Mutations of a nanobody directed at dephospho-CoA kinase

An acidic glutamate on a helix, approached by aromatic, polar and even acidic binder side chains, marks this site on dephospho-CoA kinase from unclassified Candidatus Saccharibacteria. All structures and binding effects here are computed and would need experimental confirmation.

Target sequence: MRSDLAKSKEILCKITRFYLSFCKIRPLKRIMKIIGLAGTNGAGKDTLGEILAKYHGFIFITVSDFLREEAKKRGLKPEREPLRQISAEWRRKKGLGVLVDMAVDEFKKTGKKFNGLVVGSLRNSGEAEAVKKAGGIMVWVDADPKIRYQRVASRQRDKESQMAYEEFLKDEKVEMQHRGDEATLSLSKVKAQADIFIENNSTLDDFRQKIEKALGLA

Starting nanobody: QVQLQESGGGLVQPGGSLRLSCSASGSDFRIDAMGWYRQALGKQRELVANIFSYGTANYIDSVKGRFTISRDNAKNMVYLQMNSLKPEDTAVYFCNANVRYRSEYARLYDYWGQGTQVTVSS

Backbone model:
Amino acid sequence: MRSDLAKSKEILCKITRFYLSFCKIRPLKRIMKIIGLAGTNGAGKDTLGEILAKYHGFIFITVSDFLREEAKKRGLKPEREPLRQISAEWRRKKGLGVLVDMAVDEFKKTGKKFNGLVVGSLRNSGEAEAVKKAGGIMVWVDADPKIRYQRVASRQRDKESQMAYEEFLKDEKVEMQHRGDEATLSLSKVKAQADIFIENNSTLDDFRQKIEKALGLA
Amino acid sequence: QVQLQESGGGLVQPGGSLRLSCSASGSDFRIDAMGWYRQALGKQRELVANIFSYGTANYIDSVKGRFTISRDNAKNMVYLQMNSLKPEDTAVYFCNANVRYRSEYARLYDYWGQGTQVTVSS
């Protein structure tokens, strides 16, 4: 359960950011938006980034691709454990927000070609903080657990080895909860830092409309 | 560079079925959306269906309930199952993919197949 105090801080940040975006004060410069994505497995957070890239002129950067490219340079397979080790190394040397900082740097290299940056695959509070420090907002994408389960299950090729619903929920609890020395990854802390919550329980058109409304896009 | 290969077109009678397939080949890419477009003789190319990475699909009204798009992310394949075909469905069907290369973080590329003919004879 999120603290009411944390939600109040998130609302204030959103109101301040939202007010500047909607103010009748006519900014002459382009409104630059930075959006950090997080959410539950199977909710469609990547689809949110894909929609913004396809229809709204955003650059969509999935930060795990930085890790995959580094693994490739090292001759490593881009599997969970090598990627986790590279991530831990970079976060130790450069801070918890390093992947977001890299994404912001890539966005700055594009000049004014894009309306904004959407950063996917965020999993820790330091990344959420880095998004906000860059002047961005955090968006949490969710859906009903049964809907998320069906989406995840339908993507498995086959069969007998499909994850059971109860196993899906158990794995999700582990990802949401912080345990021991896993302070670098805490999805529940990221959720507490979200400025906007979007539910994806229905059609693609419904989801797109919710995204456009929440982000002030036409 | 990504290349798209379609298959599965042909000649069919009204009420019949066809299944189109499209494979994306290349290295080190991520596919955001895949889809099917069609172009009838003398007409503009139009969307038929598309599908995003988590299997969320969109269809034009004229094919809803008759066509089903599906996607195999492990194989980089997209399929269009076309049932209850009508003469109006006669067109060249093109596979489309929106691609991001993992080493080129900023750019969304738009790729097209060469097309496959679907003919529904009345």

Numbering is sequential along each chain, not by an antibody scheme. The glutamate is target Glu50, and the starting nanobody, which uses all three CDR loops, is the first lead.

1. With histidine in place of Ser53 in CDR2 and phenylalanine in place of Tyr105 in CDR3, the binder is predicted to bind far less strongly. Ser53 hydrogen-bonds to target Glu50 through side chain and backbone, while Tyr105 lies against target Ile61, Phe66 and Glu106. The variant cannot be placed reliably; either histidine's bulk or the missing tyrosine hydroxyl could be responsible.

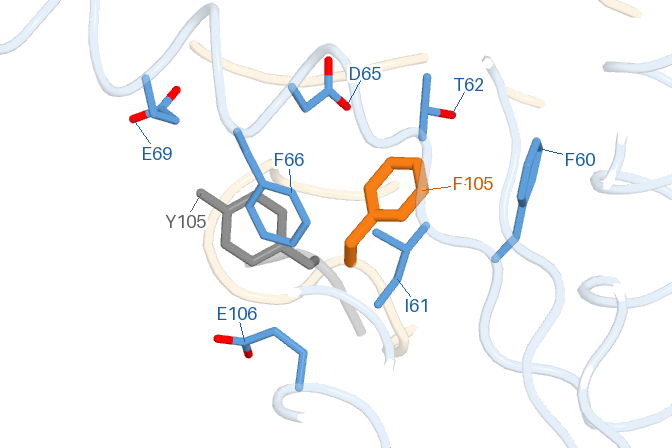
Phenylalanine in place of Tyr105, overlaid on the earlier pose near target Ile61, Phe66 and Glu106, with the old side chain gray, the new orange and the target blue. Each close-up shows one of several predicted models, with close polar atoms joined by dashes; only those that persist from model to model count as bonds in the text.

2. Asparagine in place of Ser103 in CDR3 is expected to lower affinity sharply. The serine only grazes target Glu69, and the variant has no dependable pose. So slight a contact does not explain the loss.

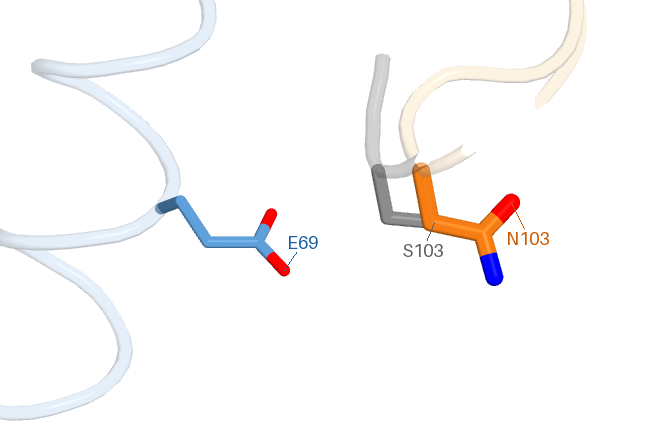
Asparagine in place of Ser103, with target Glu69.

3. When asparagine replaces Asp28 in CDR1 and glycine replaces Ser103, the modelled complex is weaker. Asp28 forms a salt bridge with target Lys72, which the neutral amide scarcely reaches. That loss may outweigh relief from repulsion by target Glu69. Glycine keeps the marginal contact with Glu69 but could loosen the loop.

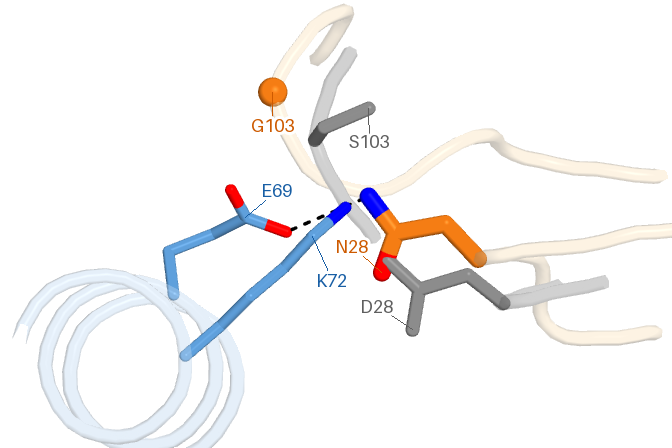
Asparagine in place of Asp28 and glycine in place of Ser103, with target Glu69 and Lys72.

4. For the binder carrying tyrosine in place of Asp32 in CDR1, predicted association is strongly disfavored relative to the current lead. Asp32 rests against target Glu50 despite their like charges. Tyrosine removes that repulsion yet yields no credible pose, perhaps because the ring does not fit.

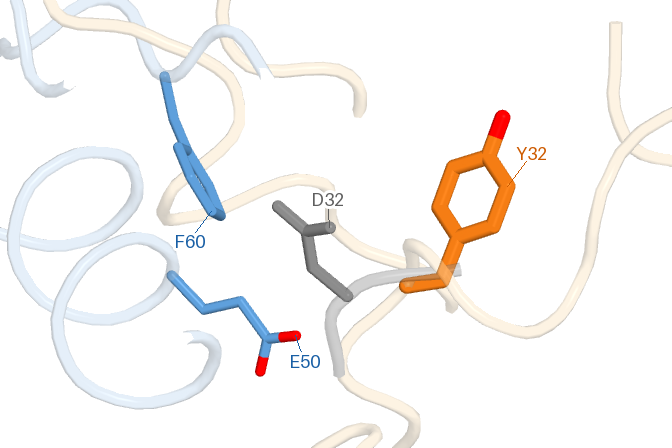
Tyrosine in place of Asp32, overlaid on the earlier pose near target Glu50 and Phe60.

5. Bearing glycine in place of Ala106 in CDR3, the binder is predicted to bind more strongly. Alanine leans on target Phe114, whereas glycine only brushes target Ile59, Phe60 and Ile61. Binder Arg100 gains a hydrogen bond to target Thr62, binder Tyr105 exchanges target Ile61 for Glu69, and binder Tyr54 reaches target Gly42. A more flexible backbone may let its neighbors settle better. This variant becomes the current lead.

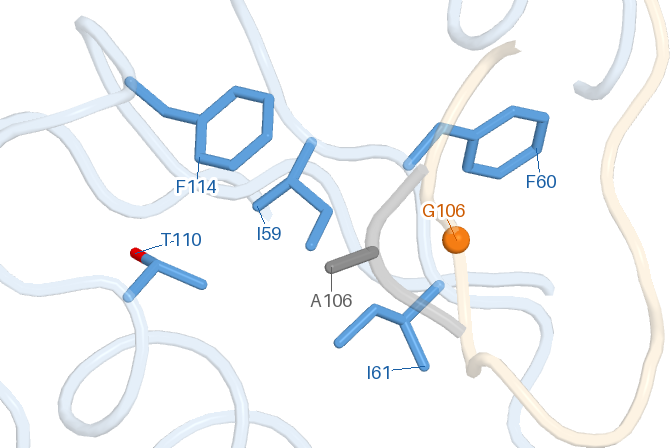
Glycine in place of Ala106, with target Ile59, Phe60, Ile61 and Phe114.

6. Asparagine in place of Phe52 in CDR2, with leucine in place of Arg100 in CDR3, is expected to lower affinity greatly. Phe52 nestles among target Thr47, Glu50, Ile51, Lys54 and Leu204, and Arg100 hydrogen-bonds to target Thr62 and the Phe60 backbone. No reliable pose emerges. Asparagine lacks the broad nonpolar face and leucine the side-chain donors, so either could be at fault.

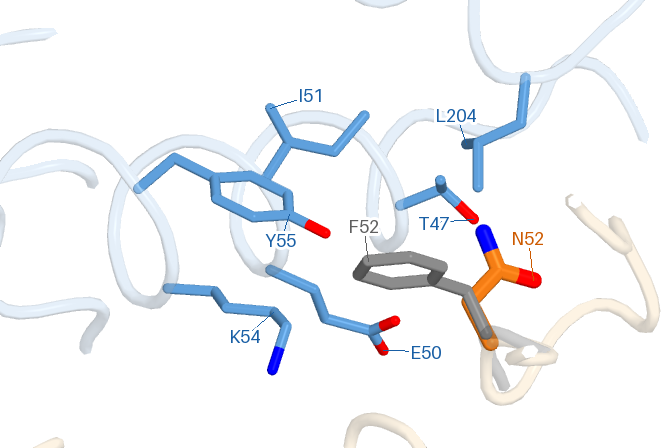
Asparagine in place of Phe52, overlaid on the earlier pose near target Thr47, Glu50, Ile51, Lys54 and Leu204.

7. When arginine replaces Ala57 in CDR2 and alanine returns in place of Gly106, the computed complex is much weaker. Position 57 skims target Leu204 either way, and Ala106 now presses on target Ile59. Binder Tyr54 leaves target Gly42 and Gly44 to hydrogen-bond with Asp46. Undoing the glycine probably contributes, but the arginine's share cannot be separated.

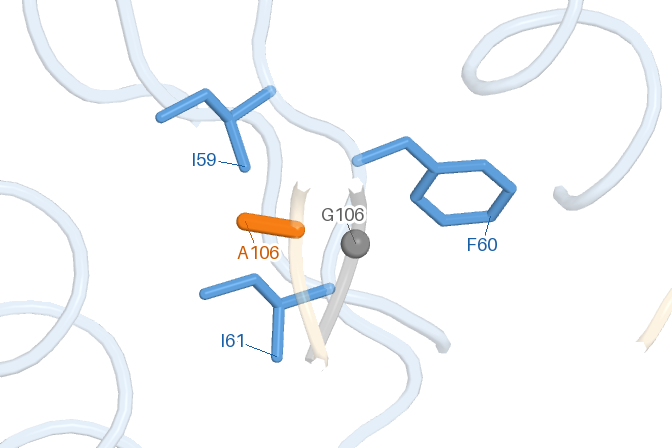
Alanine in place of Gly106, with target Ile59, Phe60 and Ile61.

8. With serine in place of Thr56 in CDR2, predicted association is on par with the current lead. Both residues contact target Leu204, suggesting that the threonine methyl is dispensable. Binder Tyr54 trades target Gly42 for Asp46. The lead is unchanged.

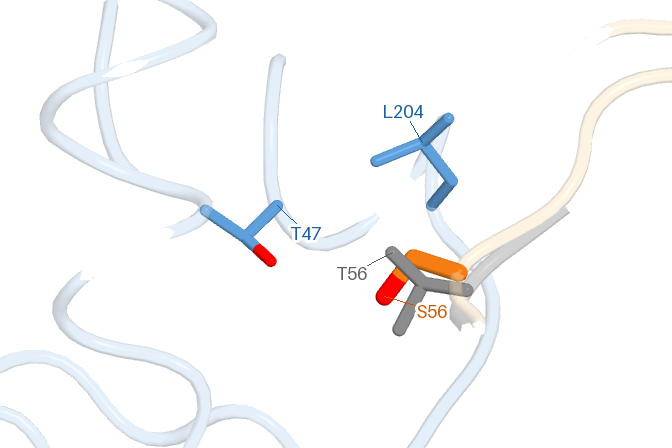
Serine in place of Thr56, with target Thr47 and Leu204.

9. Bearing glutamine in place of Asp32 and leucine in place of Arg102 in CDR3, the binder is predicted to bind far less strongly. Arg102 forms a salt bridge with target Asp65, although target Arg68 is close. The variant's placement is uncertain. Both mutations remove a like-charge pairing, but leucine cannot keep the bridge and glutamine may crowd target Glu50.

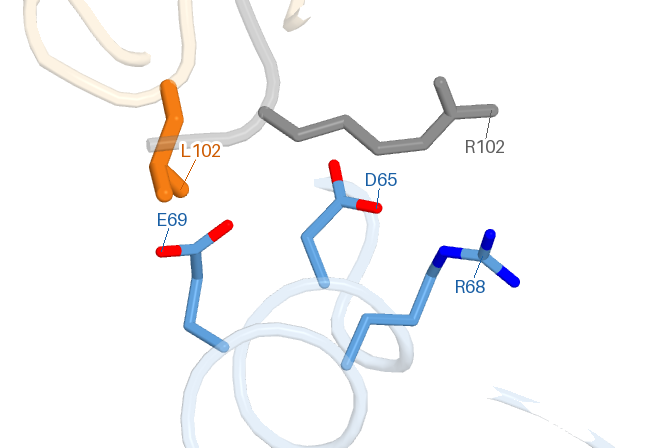
Leucine in place of Arg102, overlaid on the earlier pose near target Asp65, Arg68 and Glu69.

10. Asparagine in place of Leu108 in CDR3 is expected to lower affinity steeply. In the current lead, the leucine sits against target Ala53; the variant finds no convincing pose. A polar amide is probably a poor substitute at this hydrophobic contact.

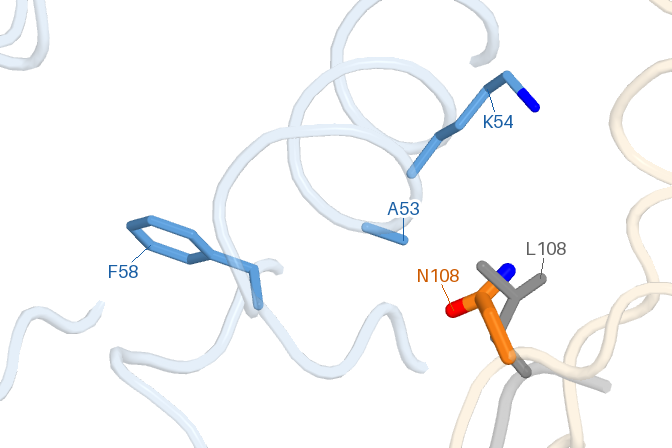
Asparagine in place of Leu108, overlaid on the earlier pose near target Ala53, Lys54 and Phe58.

11. When serines replace both Tyr54 and Thr56 in CDR2, the modelled complex is tighter. Tyr54 lies against target Gly42, Gly44 and Arg155, whereas Ser54 hydrogen-bonds to target Thr47 and, through its backbone, to Arg155. Ser56 retains target Leu204. Since Ser56 alone is neutral, the gain likely comes from position 54, where polar bonds replace ring packing. Both serines join Gly106 in the current lead.

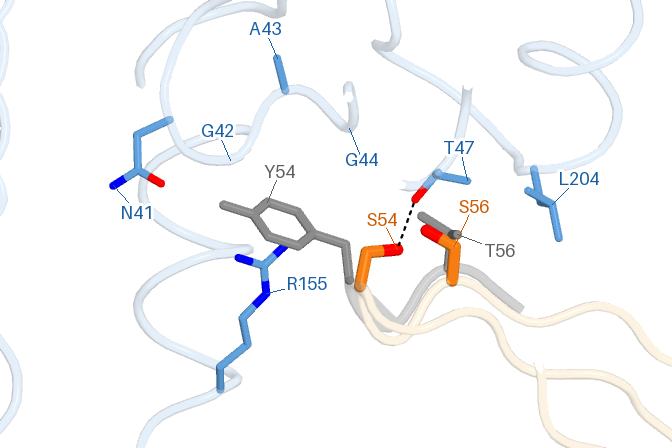
Serines in place of Tyr54 and Thr56, with target Gly42, Gly44, Thr47, Arg155 and Leu204.

12. For the binder carrying tyrosine in place of Asp32 and serine in place of Arg102, computed association is strongly disfavored. No trustworthy pose results. Serine cannot form the salt bridge to target Asp65, but tyrosine beside target Glu50 is already damaging alone in variant 4, so the cost of losing Arg102 remains unresolved.

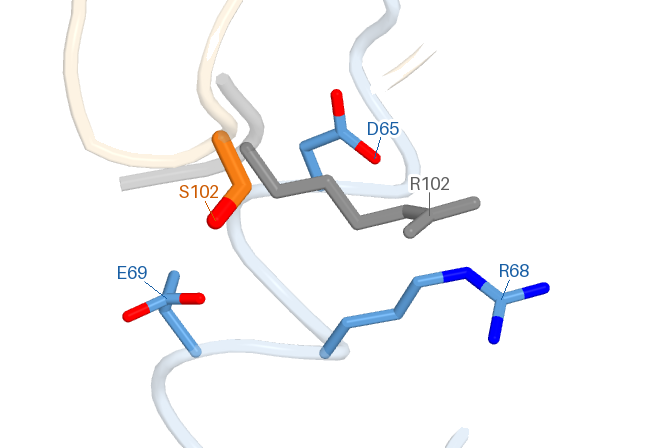
Serine in place of Arg102, overlaid on the earlier pose near target Asp65, Arg68 and Glu69.

13. With asparagine in place of Ser53 and tyrosine in place of Ser103, the binder is predicted to bind much less strongly. Asn53 keeps the backbone hydrogen bond to target Glu50 but loses the side-chain one. Tyr103 makes fuller contact with target Glu69, which binder Tyr105 and Asp28 no longer approach as closely. The lost bond, added bulk at 103, or both may be responsible.

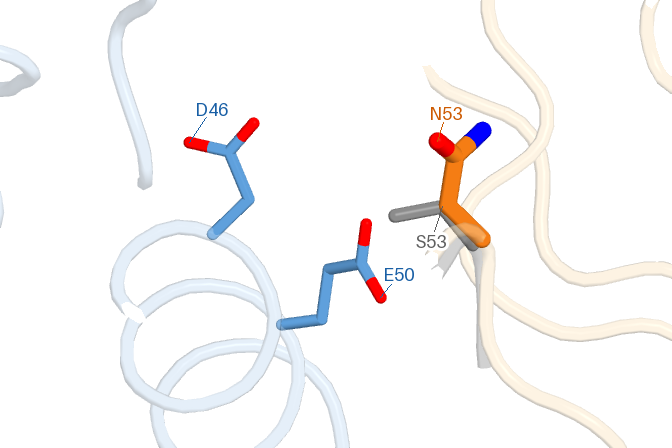
Asparagine in place of Ser53, with target Asp46 and Glu50.

14. Glutamate in place of Asp32, with aspartate in place of Asn98 in CDR3, is expected to lower affinity severely. Asp32 adjoins target Glu50, and Asn98 hydrogen-bonds to target Lys54. The variant cannot be positioned with confidence. Although aspartate might pair with the lysine, extra negative charge and a longer acid near Glu50 could be unfavorable.

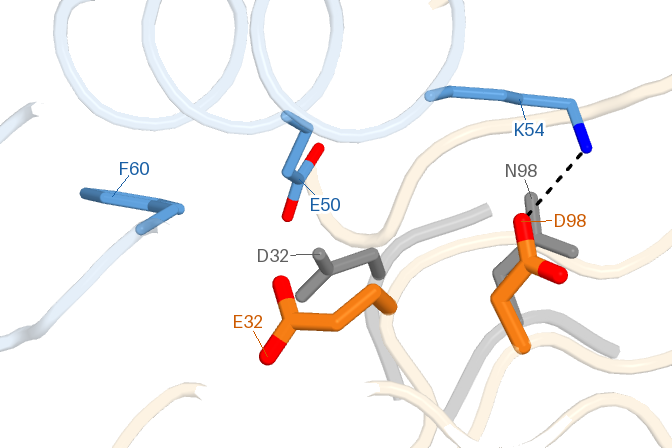
Glutamate in place of Asp32 and aspartate in place of Asn98, with target Glu50, Lys54 and Phe60.

15. When proline replaces Ser54, the predicted complex is far weaker. The serine bonds to target Thr47 and Arg155, and the variant lacks a reliable pose. Proline has no hydroxyl and constrains the backbone, which plausibly disrupts both bonds.

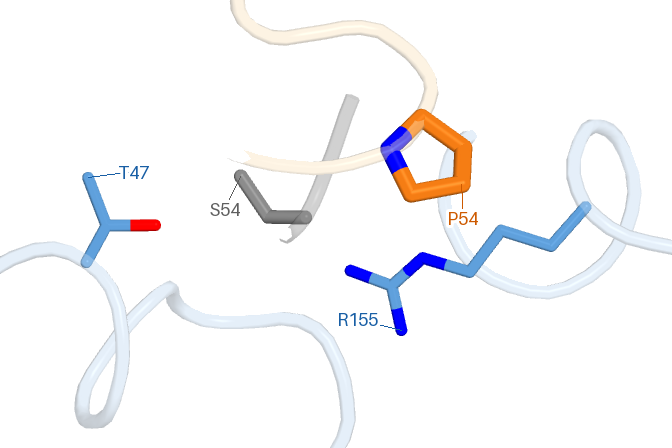
Proline in place of Ser54, overlaid on the earlier pose near target Thr47 and Arg155.

The best design is variant 11, which carries Ser54, Ser56 and Gly106 and is predicted to bind far more strongly than the starting nanobody, with a confidently modelled interface.

Final sequence: QVQLQESGGGLVQPGGSLRLSCSASGSDFRIDAMGWYRQALGKQRELVANIFSSGSANYIDSVKGRFTISRDNAKNMVYLQMNSLKPEDTAVYFCNANVRYRSEYGRLYDYWGQGTQVTVSS

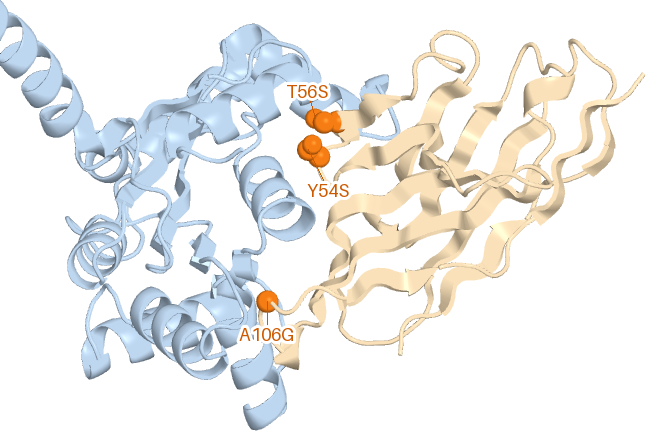
The final complex, with the target pale blue, the binder pale orange and side chains that differ from the start as orange spheres.

The predictions favor a binder with small hydroxyl side chains at 53 and 54, bonding to target Glu50 and Thr47, beside an aromatic Phe52 set among target Ile51, Lys54, Tyr55 and Leu204. Serine or threonine serves at 56. In CDR3 they favor glycine at 106, serine at 103 and a hydrophobic Leu108 against target Ala53.

The favored binder also keeps its polar network: Asp28 with target Lys72, Arg30 and Arg102 with target Asp65, Asn98 with target Lys54, and Arg100 with target Phe60 and Thr62. Arg30 is untested, and support for the others, as for Phe52, Ser53 and Tyr105, comes only from paired mutations. The predictions argue against larger residues at 32, 53 and 103, proline at 54 and a polar amide at 108. Nearby like charges alone are a poor reason to mutate, since every variant that neutralizes Asp28, Asp32 or Arg102 is predicted to bind less well.